# Fitting a minibinder to a bacterial UBC core domain

A surface that mixes charged and oily groups sets a binder an awkward problem: it has to cover the hydrocarbon without stranding a charge away from water. This site on a bacterial UBC core domain-containing protein is such a surface, with acids and arginines interspersed among leucines, isoleucines and prolines.

Target sequence: MRRQFNLPSDDEAYLNTLNLEWETVVEGGHWLIIRGYPIPDGYNHGKVDIAINISAGYPDTKLDMVYVYPHLSLRNGNGIGALSPHGLDGKTWQRWSRHRTPQNPWRPGIDDLSGHLILVDHWFERESRKVGA

Starting 70-residue minibinder: SPSGVSPAELARRLERRRLQFERALRLAAASKEARARGLDGNESDVELDDRNIELHAKRFVGRLEAILAQ

Predicted complex (target, then binder):
């Protein structure tokens, strides 16, 4: 299990409470990978690996988007918008281009990984609702 | 007791979690109101709903437990 860089100790303590394997990897940037992350019904998988790019100024700078492997598709065949491929960890990941809105801006010194993962959960749930899940 | 965490650092971590949870509650309330008005699909791309509040509360408790274990 790779630990190629340290997250803030508070974030690492939080990640350990998830009871999922997680790794930190340096590959054209700093990446957090969380293995076997559960996702809602309506997709071609029940769980996936997710990756988060840890920006150089984090936690003063925002986290953004989510990277998914293997790629997700909706079981009804409808499309998921704003996806693009990204090479990481010897695999091609599905990047979800999703962002905070003006109602939920990143607050330096306040927001962190746990808050970002709540948004990630919301993005997965919202897409599943669009297909009547 | 957890070693190495000063009272000032503990207080700062707890206040940060309180602020995160407070925003999550406000976003969930706004999402619920938007759904009641038929607006939930247009204004809440990143907003939380009632189910996400339960998940956020569980994560908030998990972060408190992690702080206490430090």

The binder meets the site with two helices and the loop between them. All structures here are computed, and each change in binding is a model's estimate, not a measurement. Every step makes an edit to the working design, meaning the best variant so far.

## 1. R23L

R23L, in helix 1, is worth a look because it impairs predicted binding. The binder's Arg23 lies against target Asn104, Pro105 and Arg107, hydrogen-bonding to Asn104 and the Pro105 backbone. Leucine cannot make these bonds, and the model finds no reliable placement for the variant. The bonds may outweigh any repulsion from target Arg100 and Arg107.

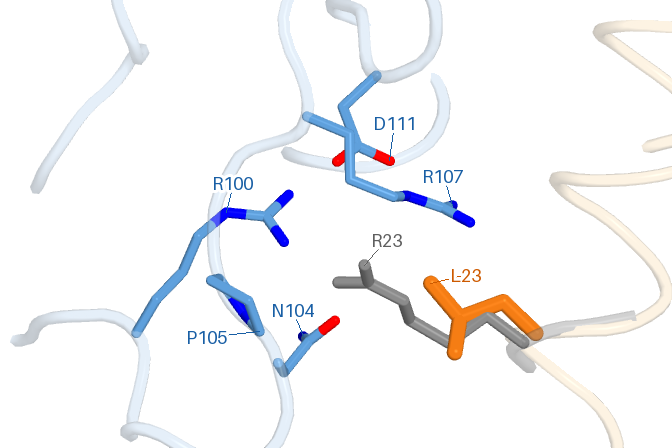
R23L overlaid on the earlier pose, with the old side chain gray, the new one orange and target residues, including Asn104 and Arg107, blue. Only one of the repeated predictions is pictured each time, with dashes for its possible hydrogen bonds; the text follows the consensus of the predictions, so the two can differ.

## 2. D49S

The D49S variant is predicted to bind more tightly than the working design. In the binder's loop, Asp49 forms a salt bridge with target Arg129 but sits near the negative target Glu125. Serine gives up the bridge and hydrogen-bonds to Glu125, plausibly turning a repulsion into an attraction. The binder's Arg63 also goes from touching target Ser114 to hydrogen-bonding with it. The edit is kept.

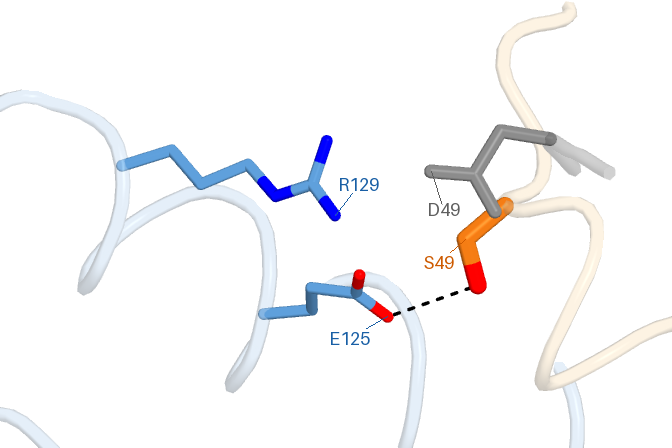
D49S beside target Glu125 and Arg129.

## 3. L19A

Set against the working design, L19A is predicted to be far worse. Leu19 in helix 1 rests on target Ile110, and with alanine the binder has no dependable pose. A methyl group is probably too short to preserve that hydrophobic contact.

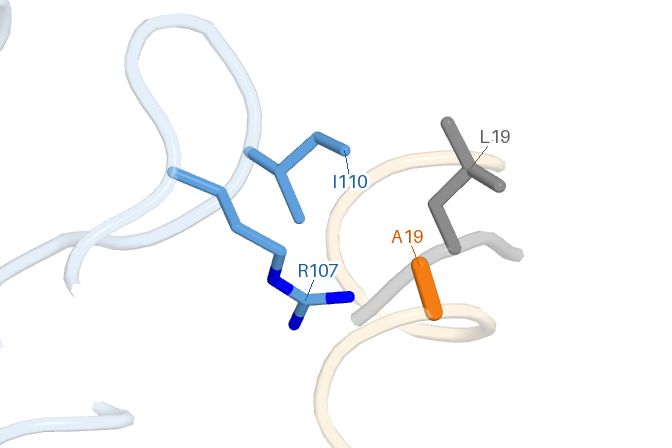
L19A with target Arg107 and Ile110.

## 4. L27P

L27P deserves a look because it sharply weakens modelled binding. Leu27 in helix 1 leans on target Asn104, while the proline variant cannot be placed with confidence. Proline lacks a backbone NH and may disrupt the helix, besides removing that contact.

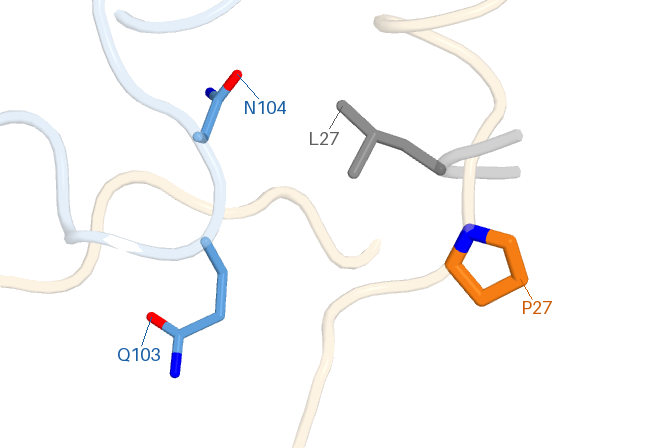
L27P near target Gln103 and Asn104.

## 5. N52R

The N52R complex is expected to be much weaker than that of the working design. Asn52 in helix 2 only grazes target Asp121, His122 and Glu125. Arginine might seem suited to those acids, yet no convincing pose emerges, perhaps because it needs too much room.

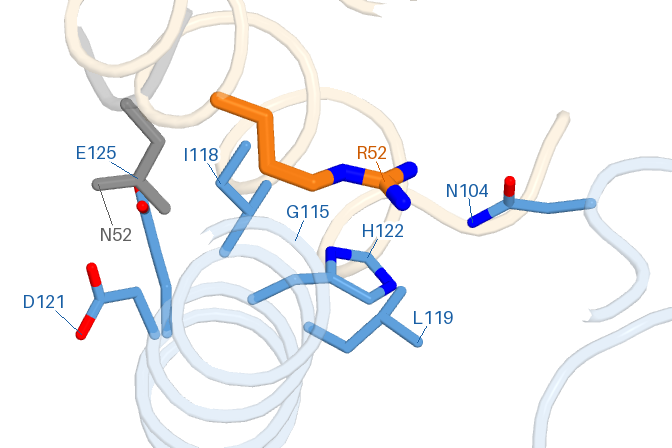
N52R overlaid on the earlier pose, near target Ile118, Asp121, His122 and Glu125.

## 6. R23E

For R23E, the prediction is far worse than for the working design. The binder's Arg23 sits near target Arg100 and Arg107, so a negative charge looks attractive. But glutamate cannot donate a hydrogen bond to the target's Pro105 backbone, which may help explain why the modelled complex becomes uncertain.

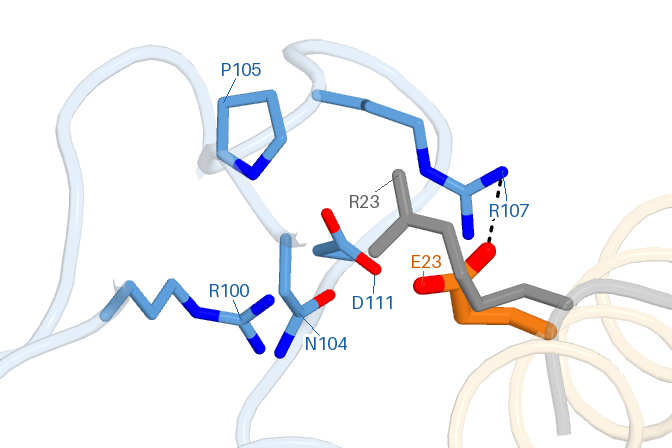
R23E among target Arg100, Asn104, Pro105, Arg107 and Asp111.

## 7. L27G

L27G is notable for a large drop in predicted binding. Glycine removes the helix 1 side chain that touches target Asn104, and the model no longer settles on a pose. Its flexibility may also loosen the helix.

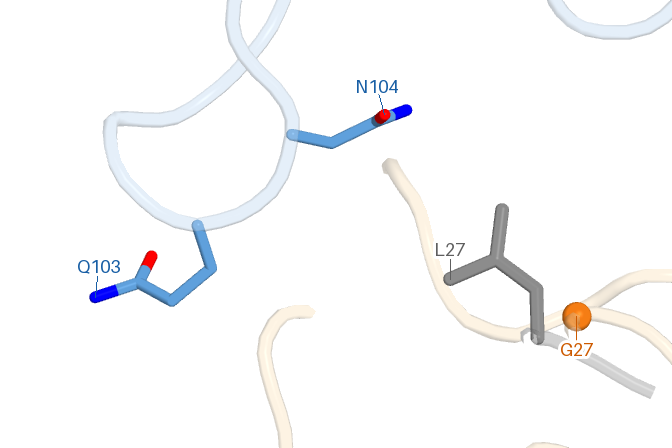
L27G beside target Gln103 and Asn104.

## 8. E47V

The E47V variant is computed to bind far more tightly than the working design. Glu47 in the binder's loop lies against target His122 and hydrogen-bonds to it through the backbone. Valine retains just the backbone bond. Elsewhere, binder Arg13 gains a salt bridge to target Asp10, and binder His56 meets target Leu117.

The local contacts don't explain so large a gain, though branched valine may steady an extended backbone. The edit is carried forward.

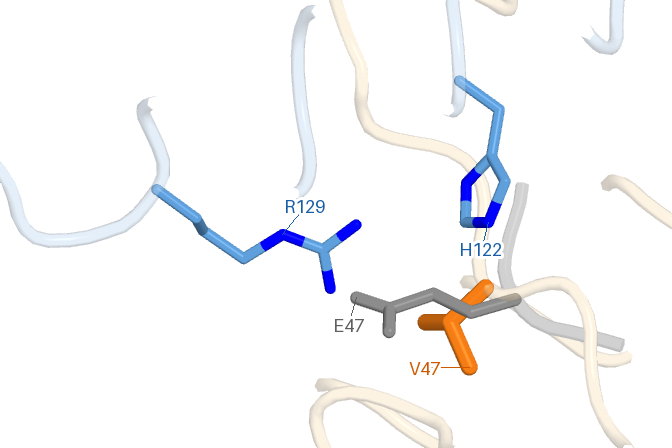
E47V with target His122 and Arg129.

## 9. R23T

Compared with the working design, R23T comes out far worse in the model. By now the binder's Arg23 has a salt bridge to target Asp111 alongside its bonds to target Asn104 and Pro105. Threonine manages only a hydrogen bond to target Arg107, and other helix 1 contacts slip, including Arg13's bridge. Polarity without reach seems insufficient.

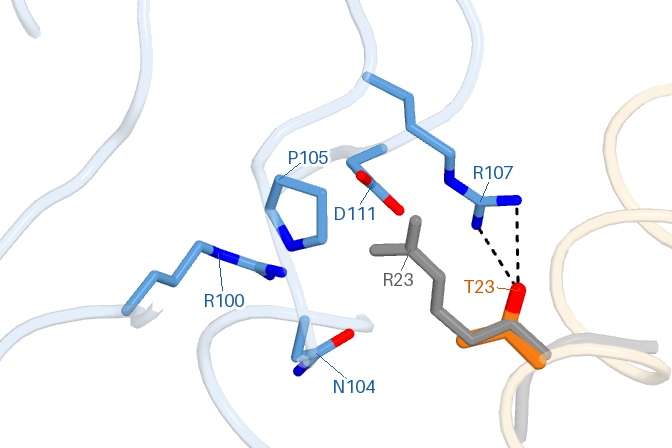
R23T near target Asn104, Pro105, Arg107 and Asp111.

## 10. D45L

D45L is worth a look because it improves predicted binding. Asp45 in the binder's loop only brushes target Gln103 and His122, and leucine has just a glancing contact with His122. That leaves the gain unexplained, although shedding a charge with no partner on the target could help. The edit joins the working design.

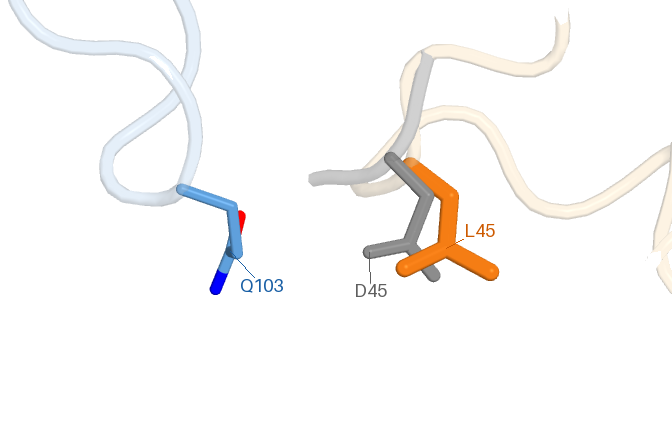
D45L beside target Gln103.

## 11. L27K

The L27K variant is predicted to hold the target much less tightly than the working design does. The binder's Leu27 now hardly reaches target Asn104, yet lysine leaves the pose unresolved. Lysine generally suits helices, so the losses at this position may share a cause beyond helix formation, such as leucine supporting the binder's own packing.

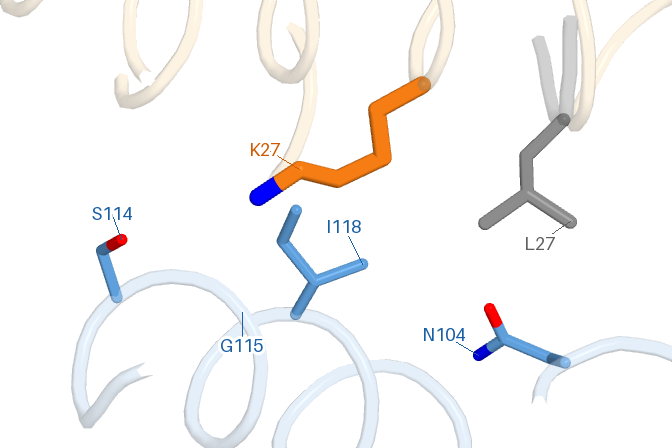
L27K overlaid on the earlier pose, with target Asn104, Ser114, Gly115 and Ile118.

## 12. S44N

Against the working design, S44N is predicted to be about equivalent. At this position in the binder's loop, serine and asparagine both skim target Thr101 and Gln103, so swapping small polar groups changes little. Ser44 stays.

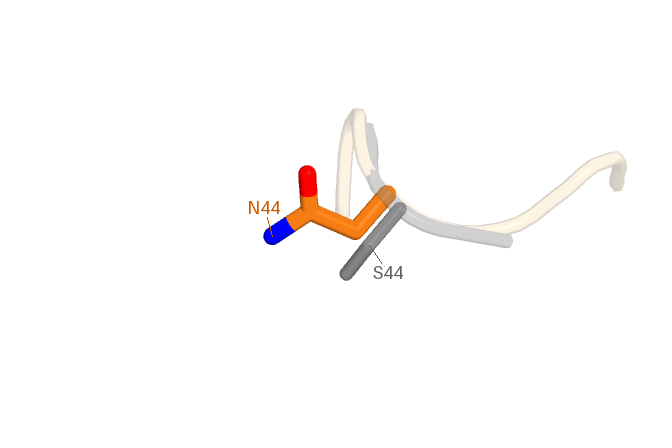
S44N, with no target residue close enough to draw.

## 13. R16W

R16W merits attention because it greatly impairs computed binding. Arg16 in helix 1 lies along target Ile110 and hydrogen-bonds to the backbone of target Gly109, Ile110 and Asp111. The tryptophan variant has no trustworthy pose, probably because a rigid ring cannot reproduce arginine's fan of donors.

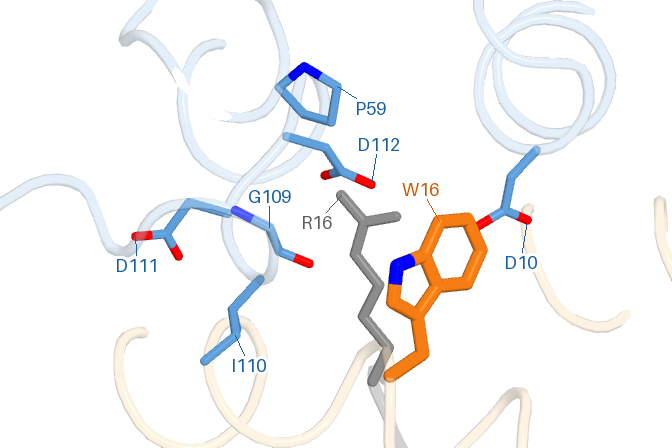
R16W overlaid on the earlier pose, near target Gly109, Ile110, Asp111 and Asp112.

## 14. V46H

The V46H complex is modelled as far weaker than that of the working design. Val46 in the binder's loop nestles against target Leu119 and His122. Histidine keeps these neighbours, reaches target Arg100 and Thr101, and hydrogen-bonds to target Asn104.

However, binder Val47 loses its backbone bond to target His122, and binder Arg51 parts from target Pro40 and Glu125. The larger ring appears to gain its contacts by displacing others.

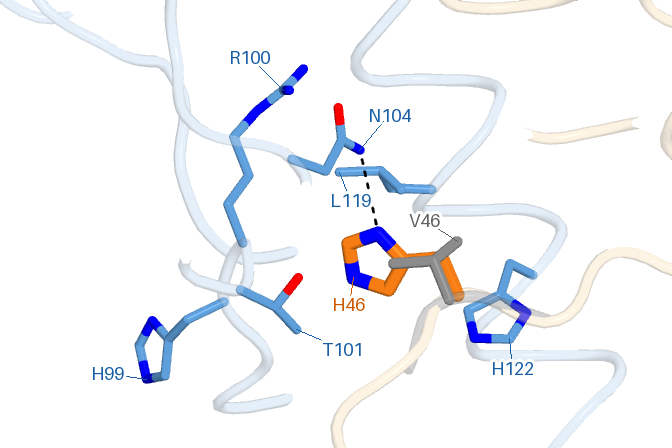
V46H among target Arg100, Thr101, Asn104, Leu119 and His122.

## 15. S44F

For S44F, predicted binding falls far below that of the working design. The binder's Ser44 has only marginal contact with target Thr101 and Gln103, yet phenylalanine leaves the model unsure of the complex. The contacts offer no explanation, but a bulky, oily ring might reshape the loop.

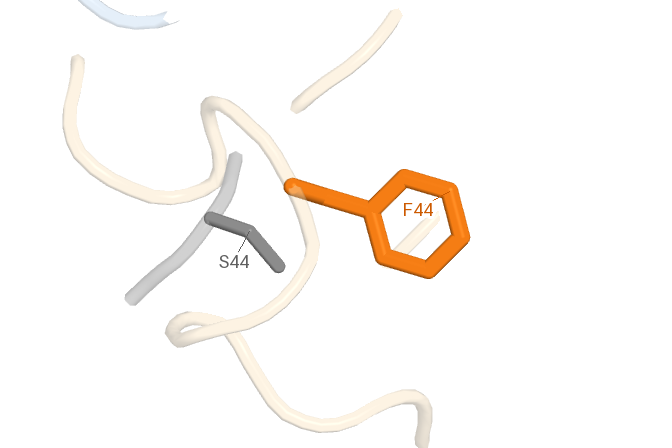
S44F overlaid on the earlier pose, with no target residue close enough to draw.

## 16. N52F

N52F is of interest because it strongly reduces predicted binding. The binder's Asn52 now hydrogen-bonds to the backbone of target Ile118. Phenylalanine trades that bond for contact with target Pro40, Asp121 and Glu125.

Binder Arg16 and Arg63 pick up interactions, but along helix 2, Arg51, His56 and Arg59 lose their packing against target Pro40, Leu117 and Tyr37, respectively. The ring may be nudging that helix out of place.

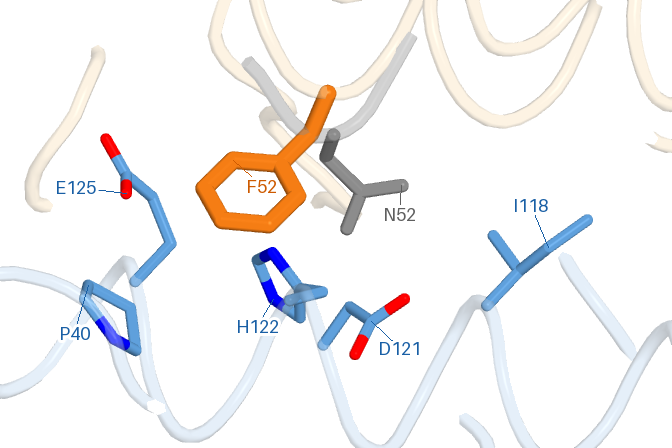
N52F with target Pro40, Ile118, Asp121, His122 and Glu125.

## 17. R59Q

The R59Q variant is expected to bind less tightly than the working design. Arg59 in helix 2 stretches across target Leu18 and Tyr37, hydrogen-bonds to that tyrosine and forms a salt bridge with target Asp121. Glutamine scarcely reaches target Tyr14 and Leu18, suggesting that this position benefits from both length and charge.

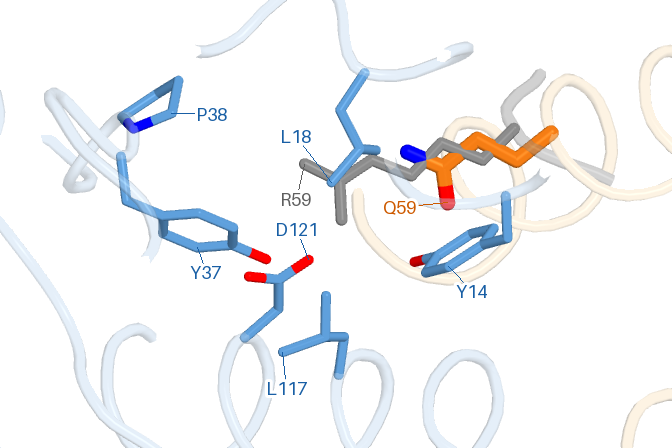
R59Q near target Tyr14, Leu18, Tyr37 and Asp121.

## 18. N52R

Tried on the current working design, N52R is again predicted to be far worse. It removes the binder's asparagine that bonds to the target's Ile118 backbone, and no clear pose results. The intervening loop edits apparently make a large side chain no easier to fit here.

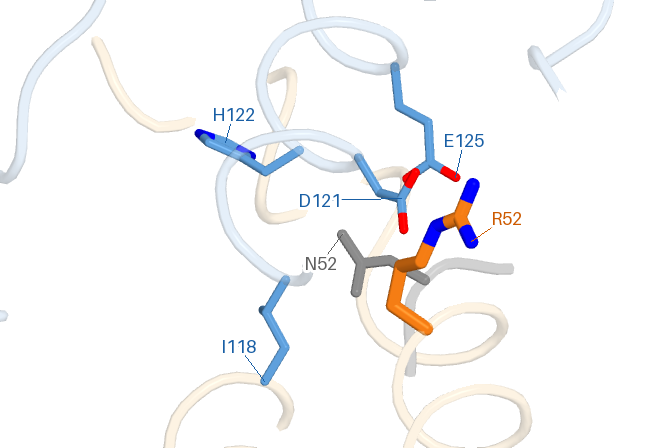
N52R overlaid on the earlier pose, beside target Ile118, Asp121, His122 and Glu125.

## 19. S49R

S49R deserves a look because it severely weakens modelled binding. The binder's Ser49 hydrogen-bonds to target Glu125. Arginine could in principle pair with that acid, but the variant cannot be positioned reliably. Its bulk, or repulsion from target Arg129, may be responsible.

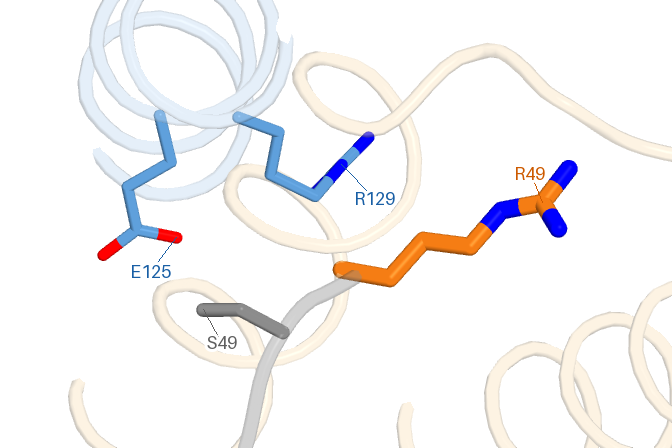
S49R overlaid on the earlier pose, with target Glu125 and Arg129.

## What this target wants

The best design carries D45L, E47V and D49S. It is predicted to bind far better than the start, and its interface is modelled with confidence.

Final sequence: SPSGVSPAELARRLERRRLQFERALRLAAASKEARARGLDGNESLVVLSDRNIELHAKRFVGRLEAILAQ

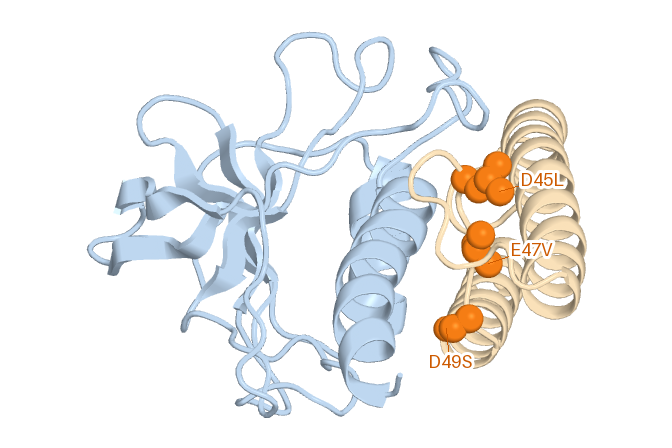
The final complex, with the target pale blue, the binder pale orange and the side chains changed by D45L, E47V and D49S as orange spheres.

On helix 1, the predictions favor long hydrogen-bond donors. Arg16 and Arg23 reach the backbone of a target loop, while Leu19 covers target Ile110. Leucine is also preferred at binder position 27 over proline, glycine or lysine, despite its slight contact.

In the binder's loop, they favor uncharged side chains at the positions tested: leucine at 45, valine at 46 and 47, and serine at 49, close to opposite charges on the target. Position 44 accepts serine or asparagine.

On helix 2, they favor a compact polar residue at 52 and arginine at 59, where it can reach target Tyr37 and Asp121.

The modelled losses argue against shortening the side chains at binder positions 19, 23 and 59, and against adding bulk at 44, 46, 49 or 52. A nearby opposite charge or an extra contact is not enough to recommend an edit, because the new side chain also has to leave the surrounding hydrogen bonds and packing intact.